User: What chemical problem does this site on the Caenorhabditis Integrator complex subunit 1 R4 domain-containing protein pose for a minibinder?

Target: MTDIDERKTRGGSQQRFLPNDQQAINDPISKLIYEYERAQRFSDRDLLDLIRKVERNNPERVSKAPKFVCQLLTHKSAPIRKSAFATCLLILVHPQSPRQMLLDAYRLALCNSNYQVTQYALSLLPQFVDACPEEANNLIKFGSIARNRLPAPTTNVEMYLSKAFTKAVQ

Starting binder: MSYSKGKLFSRLSDDQLDELFEIIKKYRKDPEKSKLAMKIIEEVRSQDLENISDEEFDRRVKELAEKMRRELS

Backbone model:
């Protein structure tokens, strides 16, 4: 059925009968994030299940997801970190995402005292450049600084920087 | 620790990285020139760049930039 009167034409504008219903659609996952942030007793398994739920449910539309993900990039648990980075990239590819917040958190992960976090963040540098090519020069500079901080850098680190440069020019 | 050949990007100064980026971004949507640019960079990255002086490193980066300008234009 064509919804001429409700969709909107212009002046008549839509009679969206429930602005709160749109908030409710966005609120269920954000409400779970809110409850997690209030609760002190969530297990790592519960947290992993929650970040995976965010990842699978259009994280770019979940209002609390960007801040939630940013807090998890440096989590002590590798599966949680990996899911958080994947979710971060899924949000970041959308131009209306809070890109500066996400990129700042990524830069902090590159500076983390836990070198497993730094190394993993650095391994994803090409993907971050691909998602945000306008930040490519800055991202590669931060990746170079992160490489210089690692106590026993592997041969793969220069490869990640090279791949990031390749992404920047494609 | 063995030679870490290809230590180009982690050794570039900010100005050197900016110069290489400015050269290559002109050809960003040209697949043949982008591929050629990366081939030229990989040839330099395969050299032993870790055991050379800063002066020699800077000379090789300048030669890289000059070669890219010449061959991509």
């Amino acid at each position: 059925m064509t919804d001429i009167d409700e969709r909107k034409t212009r002046g008549g504008s839509q009679q969206r009968f429930l602005p709160n219903d749109q908030q409710a659609i966005n609120d269920p996952i954000s409400k779970l994030i809110y409850e997690y942030e209030r609760a002190q007793r969530f297990s790592d398994r519960d947290l992993l299940d929650l970040i995976r739920k965010v990842e699978r449910n259009n994280p770019e539309r979940v209002s609390k997801a960007p801040k939630f993900v940013c807090q998890l990039l440096t989590h002590k648990s590798a599966p949680i970190r990996k899911s958080a980075f994947a979710t971060c990239l899924l949000i970041l590819v959308h131009p209306q995402s809070p890109r500066q917040m996400l990129l700042d958190a990524y830069r902090l992960a590159l500076c983390n005292s836990n070198y497993q976090v730094t190394q993993y963040a650095l391994s994803l540098l090409p993907q971050f450049v691909d998602a945000c090519p306008e930040e490519a020069n800055n991202l590669i500079k931060f990746g170079s600084i992160a490489r210089n901080r690692l106590p026993a850098p592997t041969t793969n680190v220069e490869m990640y920087l090279s791949k990031a440069f390749t992404k920047a020019v494609q | 620790m063995s030679y870490s050949k290809g230590k180009l990007f982690s050794r570039l100064s900010d100005d050197q990285l900016d110069e290489l980026f400015e050269i290559i971004k002109k050809y960003r949507k040209d697949p043949e020139k982008s591929k050629l640019a990366m081939k030229i960079i990989e040839e330099v990255r395969s050299q032993d760049l870790e055991n050379i002086s800063d002066e020699e490193f800077d000379r090789r980066v300048k030669e890289l930039a000059e070669k890219m300008r010449r061959e991509l234009s």

Reply: The binder must cover a largely helical surface where hydrophobic I140, L161, F165 and V169 lie among polar and charged N137, K141, R147 and E158, burying the former without stranding the latter. Every structure and binding verdict here is computed, not measured. Residues we discuss above 100 are the target's; the rest are the binder's.

User: In the first round, does binding get worse or better with S10N/R45Y?

Reply: Worse, most likely. S10 hydrogen-bonds to target E158 and touches R147, while R45 rests against E158 and S162. The variant has no reliable pose. Both mutations could disturb the surroundings of E158, so neither takes the blame alone.

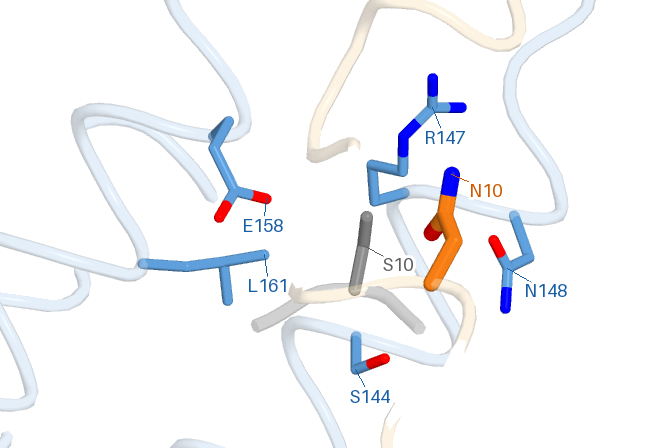
S10N overlaid on the earlier pose near R147 and E158, with the old side chain gray, the new orange and target residues blue. Each close-up shows one of several predicted models, with close polar atoms joined by dashes; a bond that most other predictions lack is treated as absent in the text.

User: Tell me if I24L/M38F compromises binding.

Reply: Yes, it is predicted to. Both original residues contact target F165, with I24 also reaching V169 and M38 reaching T166. The replacements stay hydrophobic, yet docking becomes uncertain, suggesting that shape matters here too.

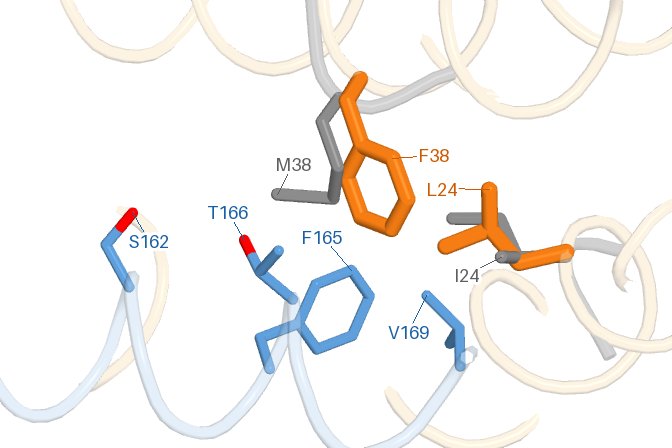
I24L/M38F beside target F165, T166 and V169.

User: Does R28S reduce the binder's affinity?

Reply: Yes, predicted affinity falls. R28 leans from a loop onto target V169. Serine may be too short to cover it, though the variant gives no dependable pose to check.

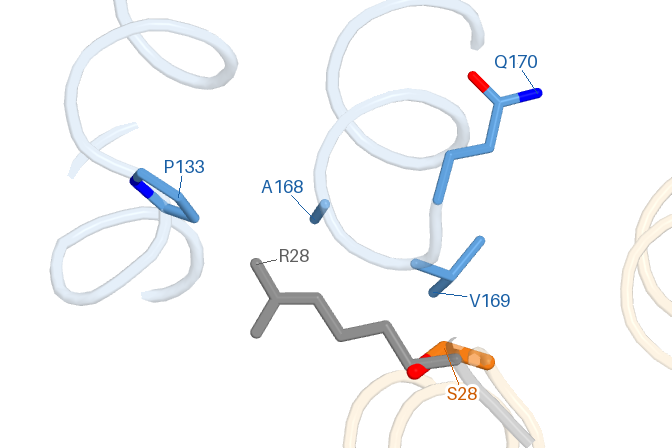
R28S overlaid on the earlier pose near target V169 and Q170.

User: Suppose someone swapped in L20D. Would that be an upgrade?

Reply: No, a predicted downgrade. L20, on the second helix, lies against target F165. Burying a carboxylate beside that ring is costly, which may explain why no convincing complex emerges.

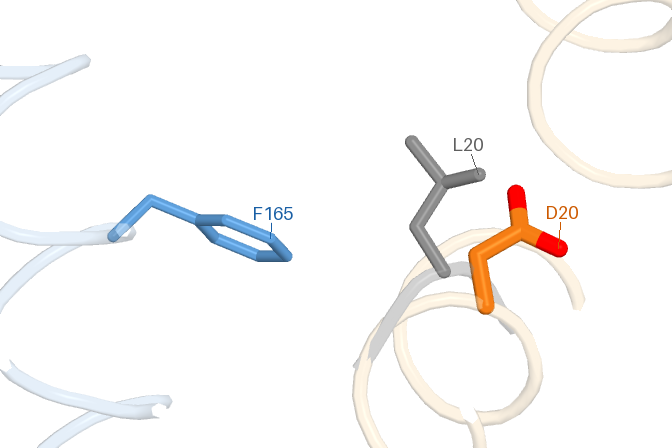
L20D overlaid on the earlier pose beside target F165.

User: True or false: S10Y/R28L would boost affinity.

Reply: False; modelled affinity goes down, and the pose is uncertain. Tyrosine may crowd the serine's place by target E158, and leucine lacks arginine's reach and charge near V169. Their effects can't be separated.

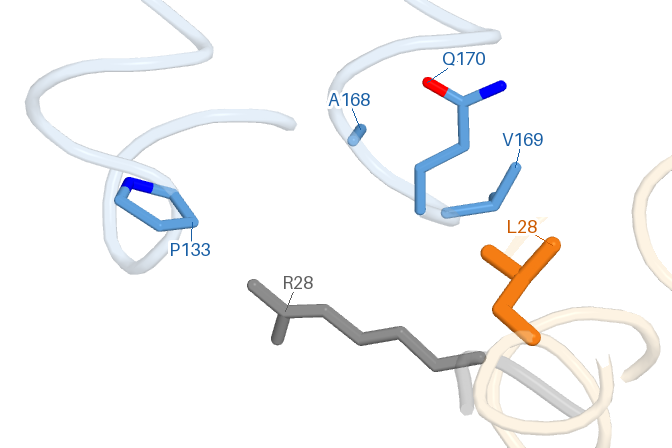
R28L overlaid on the earlier pose near target V169 and Q170.

User: Is binding worse or better with G6Y?

Reply: Worse, most likely. G6, in the first helix, only grazes target E158. There may be no room for a ring, but without a trustworthy pose that remains an inference.

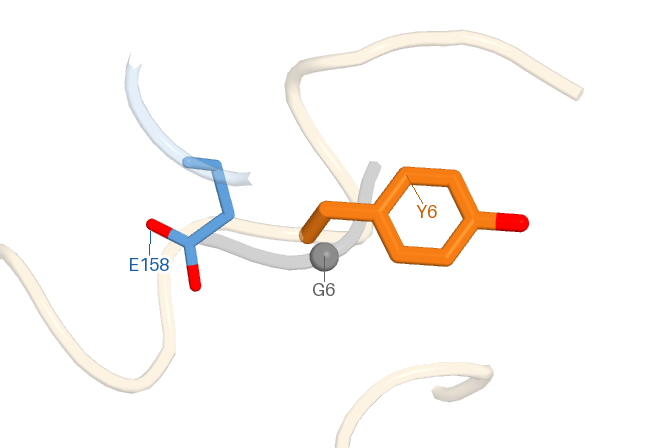
G6Y beside target E158.

User: Does F21R/V44F compromise binding?

Reply: It doesn't; it strengthens predicted binding and becomes the baseline. F21 sits against target A136, F165 and A168. R21 lies along F165, A168 and V169, and hydrogen-bonds to N137 and the A168 backbone, using both its hydrocarbon stem and polar tip. Position 44 has no steady target contact either way, but could contribute through the binder's fold.

The pose also shifts: D14 gains a salt bridge to K141, L17 meets N137 and K25 meets V169, while L8 and F9 release E158.

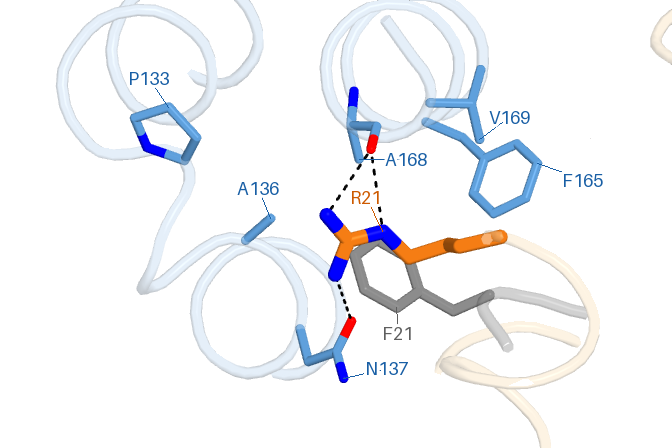
F21R near target N137, F165, A168 and V169.

User: Does K25W reduce affinity from that baseline?

Reply: Yes, sharply, in the prediction. K25 rests on target V169, whereas the tryptophan variant can't be placed reliably. A rigid double ring may not fit where a flexible lysine does.

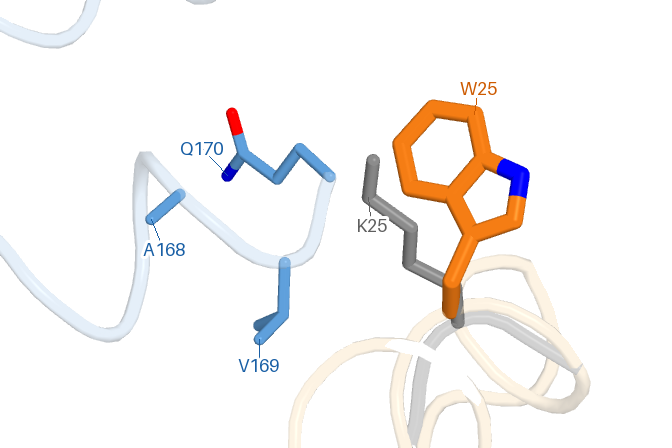
K25W overlaid on the earlier pose near target A168, V169 and Q170.

User: Would swapping in M38Q be an upgrade?

Reply: No, a large predicted downgrade, with no credible pose. M38 presses on target F165 from the third helix. Glutamine is similar in length, so its polar amide is the likely trouble at this hydrophobic contact.

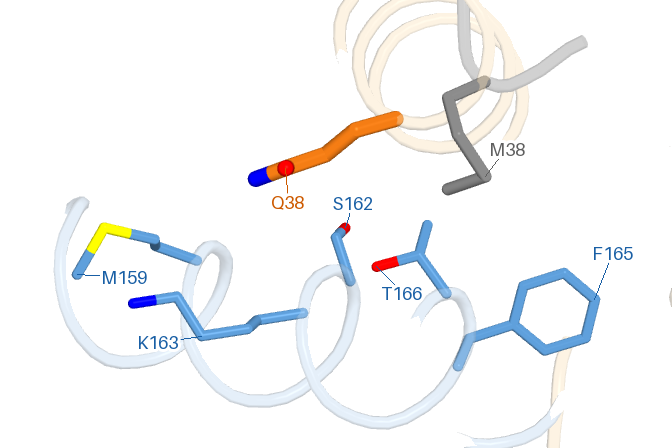
M38Q near target S162, F165 and T166.

User: True or false: R45N would boost affinity.

Reply: False; computed affinity goes down. In this baseline R45 forms a salt bridge with target E158, which the short, neutral asparagine hardly reaches. S10 also loses a backbone hydrogen bond to S144. Length and positive charge both seem useful.

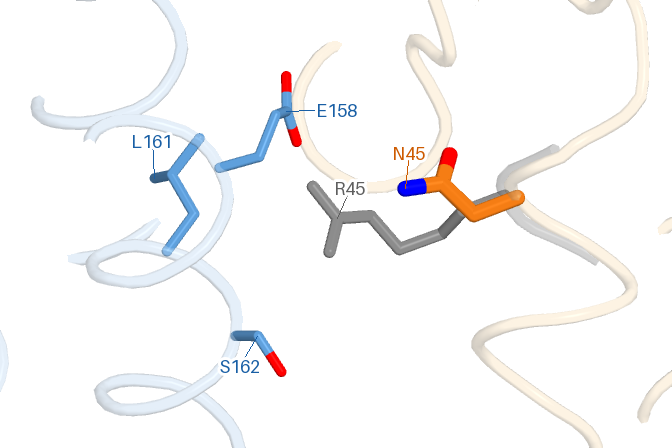
R45N near target E158, L161 and S162.

User: Does binding get worse or better with Y3W/E42N?

Reply: Worse, most likely. Y3 lies against target P153, and E42 hydrogen-bonds to S162. The larger ring or the shorter, uncharged side chain could be responsible; the pose is too uncertain to tell.

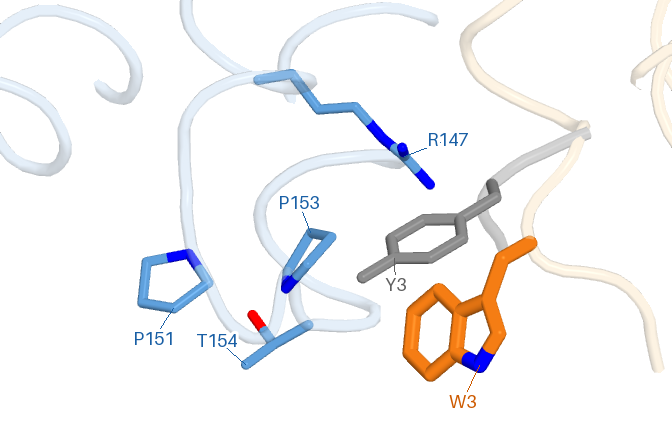
Y3W overlaid on the earlier pose near target R147 and P153.

User: Tell me if D18S compromises binding.

Reply: It doesn't; predicted binding is much stronger, making this the baseline. Serine keeps aspartate's hydrogen bond to target N137, and S10 gains one to N148. A neutral hydroxyl may cost less to shield from water than a carboxylate, though the contacts don't fully explain so large a gain.

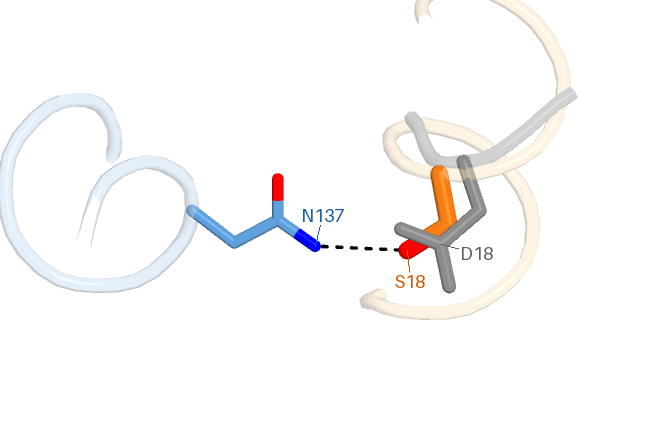
D18S beside target N137.

User: Does S2N reduce affinity?

Reply: No, predicted affinity is about the same, so the baseline stays. N2 loses the backbone hydrogen bond S2 makes with target R147, and G6 loses one with S144. Those bonds appear dispensable.

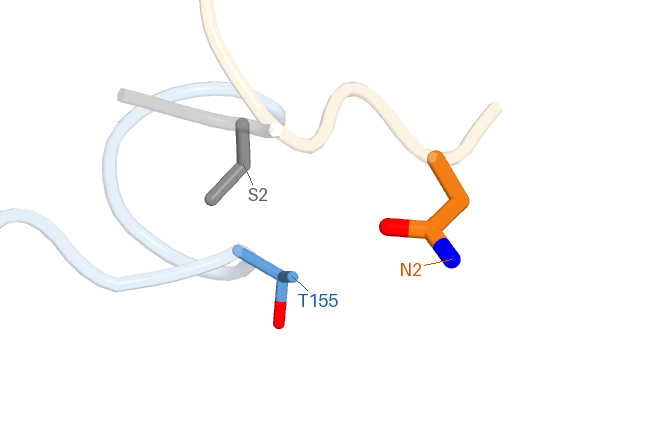
S2N near target T155, with the old binder overlaid on the new pose.

User: Suppose someone swapped in R28K/K29N. An upgrade?

Reply: No, more of a wash computationally, and it isn't kept. R28 here rests on target Q170; lysine only brushes V169 and Q170. Position 29 has no steady contact before or after. Backbone hydrogen bonds from S2 to R147 and L12 to K141 also go. Unlike the earlier serine and leucine, lysine remains long and positive, perhaps explaining the tolerance.

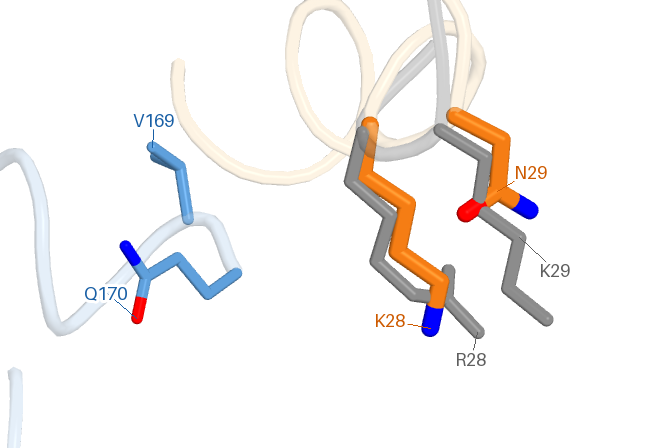
R28K/K29N near target V169 and Q170.

User: True or false: K5Y/S73K would boost affinity.

Reply: True, predicted affinity rises greatly, and this becomes the baseline. K5 scarcely meets target E158, whereas Y5 settles against E158, L161 and S162 and makes a backbone hydrogen bond with E158. G6 gains one with N148, while those from S2 to R147 and from G6 and S10 to S144 disappear. Position 73 stays off the interface, so the ring's added coverage is the likelier cause, though it isn't tested alone.

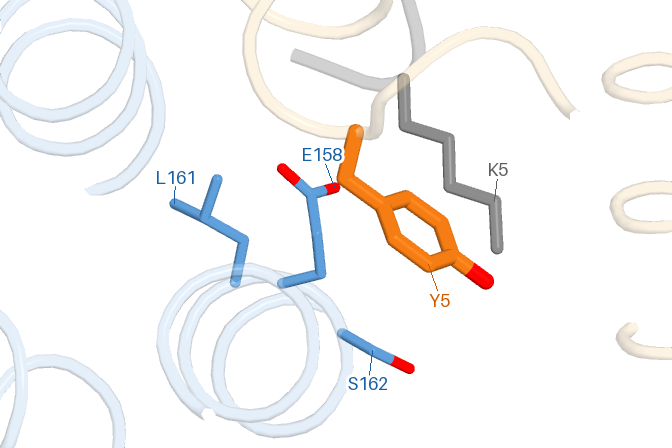
K5Y beside target E158, L161 and S162.

User: Is binding worse or better with F9T/L17Y?

Reply: Much worse, most likely, with no dependable pose. F9 covers target I140, L161 and F165, and L17 contacts N137 and F165. Threonine could leave a cavity and tyrosine could crowd its neighbours; either might explain it.

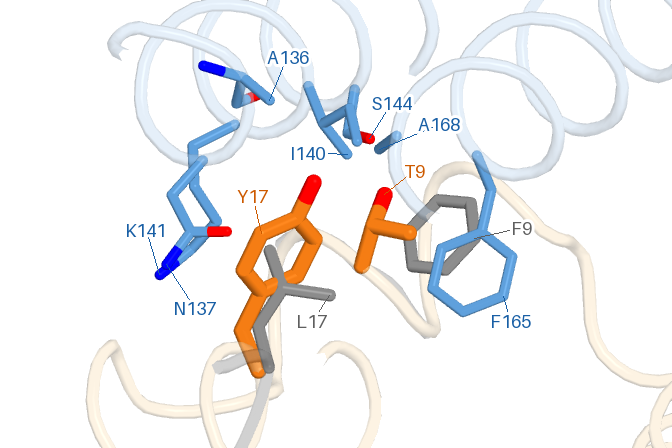
F9T/L17Y overlaid on the earlier pose near target N137, I140 and F165.

User: Which design comes out best overall?

Reply: The one carrying K5Y/D18S/F21R/V44F/S73K, which has a confidently modelled interface and is predicted to bind far better than the start.

Final binder: MSYSYGKLFSRLSDDQLSELREIIKKYRKDPEKSKLAMKIIEEFRSQDLENISDEEFDRRVKELAEKMRRELK

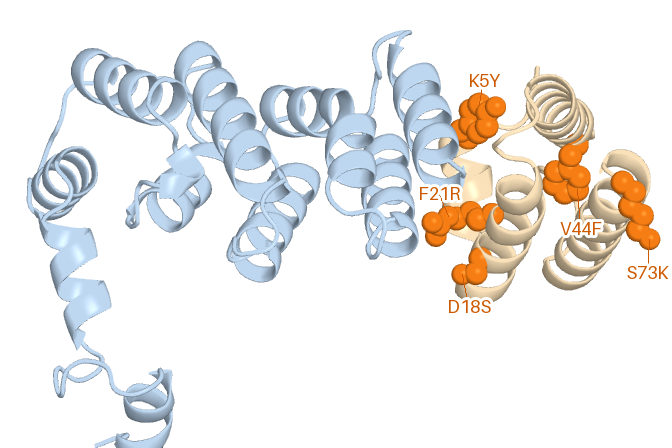
The final complex, with the target pale blue, the binder pale orange and mutated side chains as orange spheres.

User: What does this target want from a binder?

Reply: The predictions favor a fitted hydrophobic shell around target F165, made by binder F9, L17, I24, M38 and I41, with leucine preferred to aspartate at 20. Around it, they favor tyrosine at 5 against E158 and L161, small polar residues at 10 and 18 for N148 and N137, and arginine at 21 linking N137 to the A168 backbone. The support for Y5 and R21 comes from paired mutations. Long, positive side chains suit 25 and 28 near V169 and Q170. Arginine also beats asparagine at 45, although its E158 salt bridge is not among the final contacts.

They argue against polar replacements at 20 and 38, large rings at 6 and 25, serine at 28 and, less certainly, reshaping the hydrophobic residues around F165.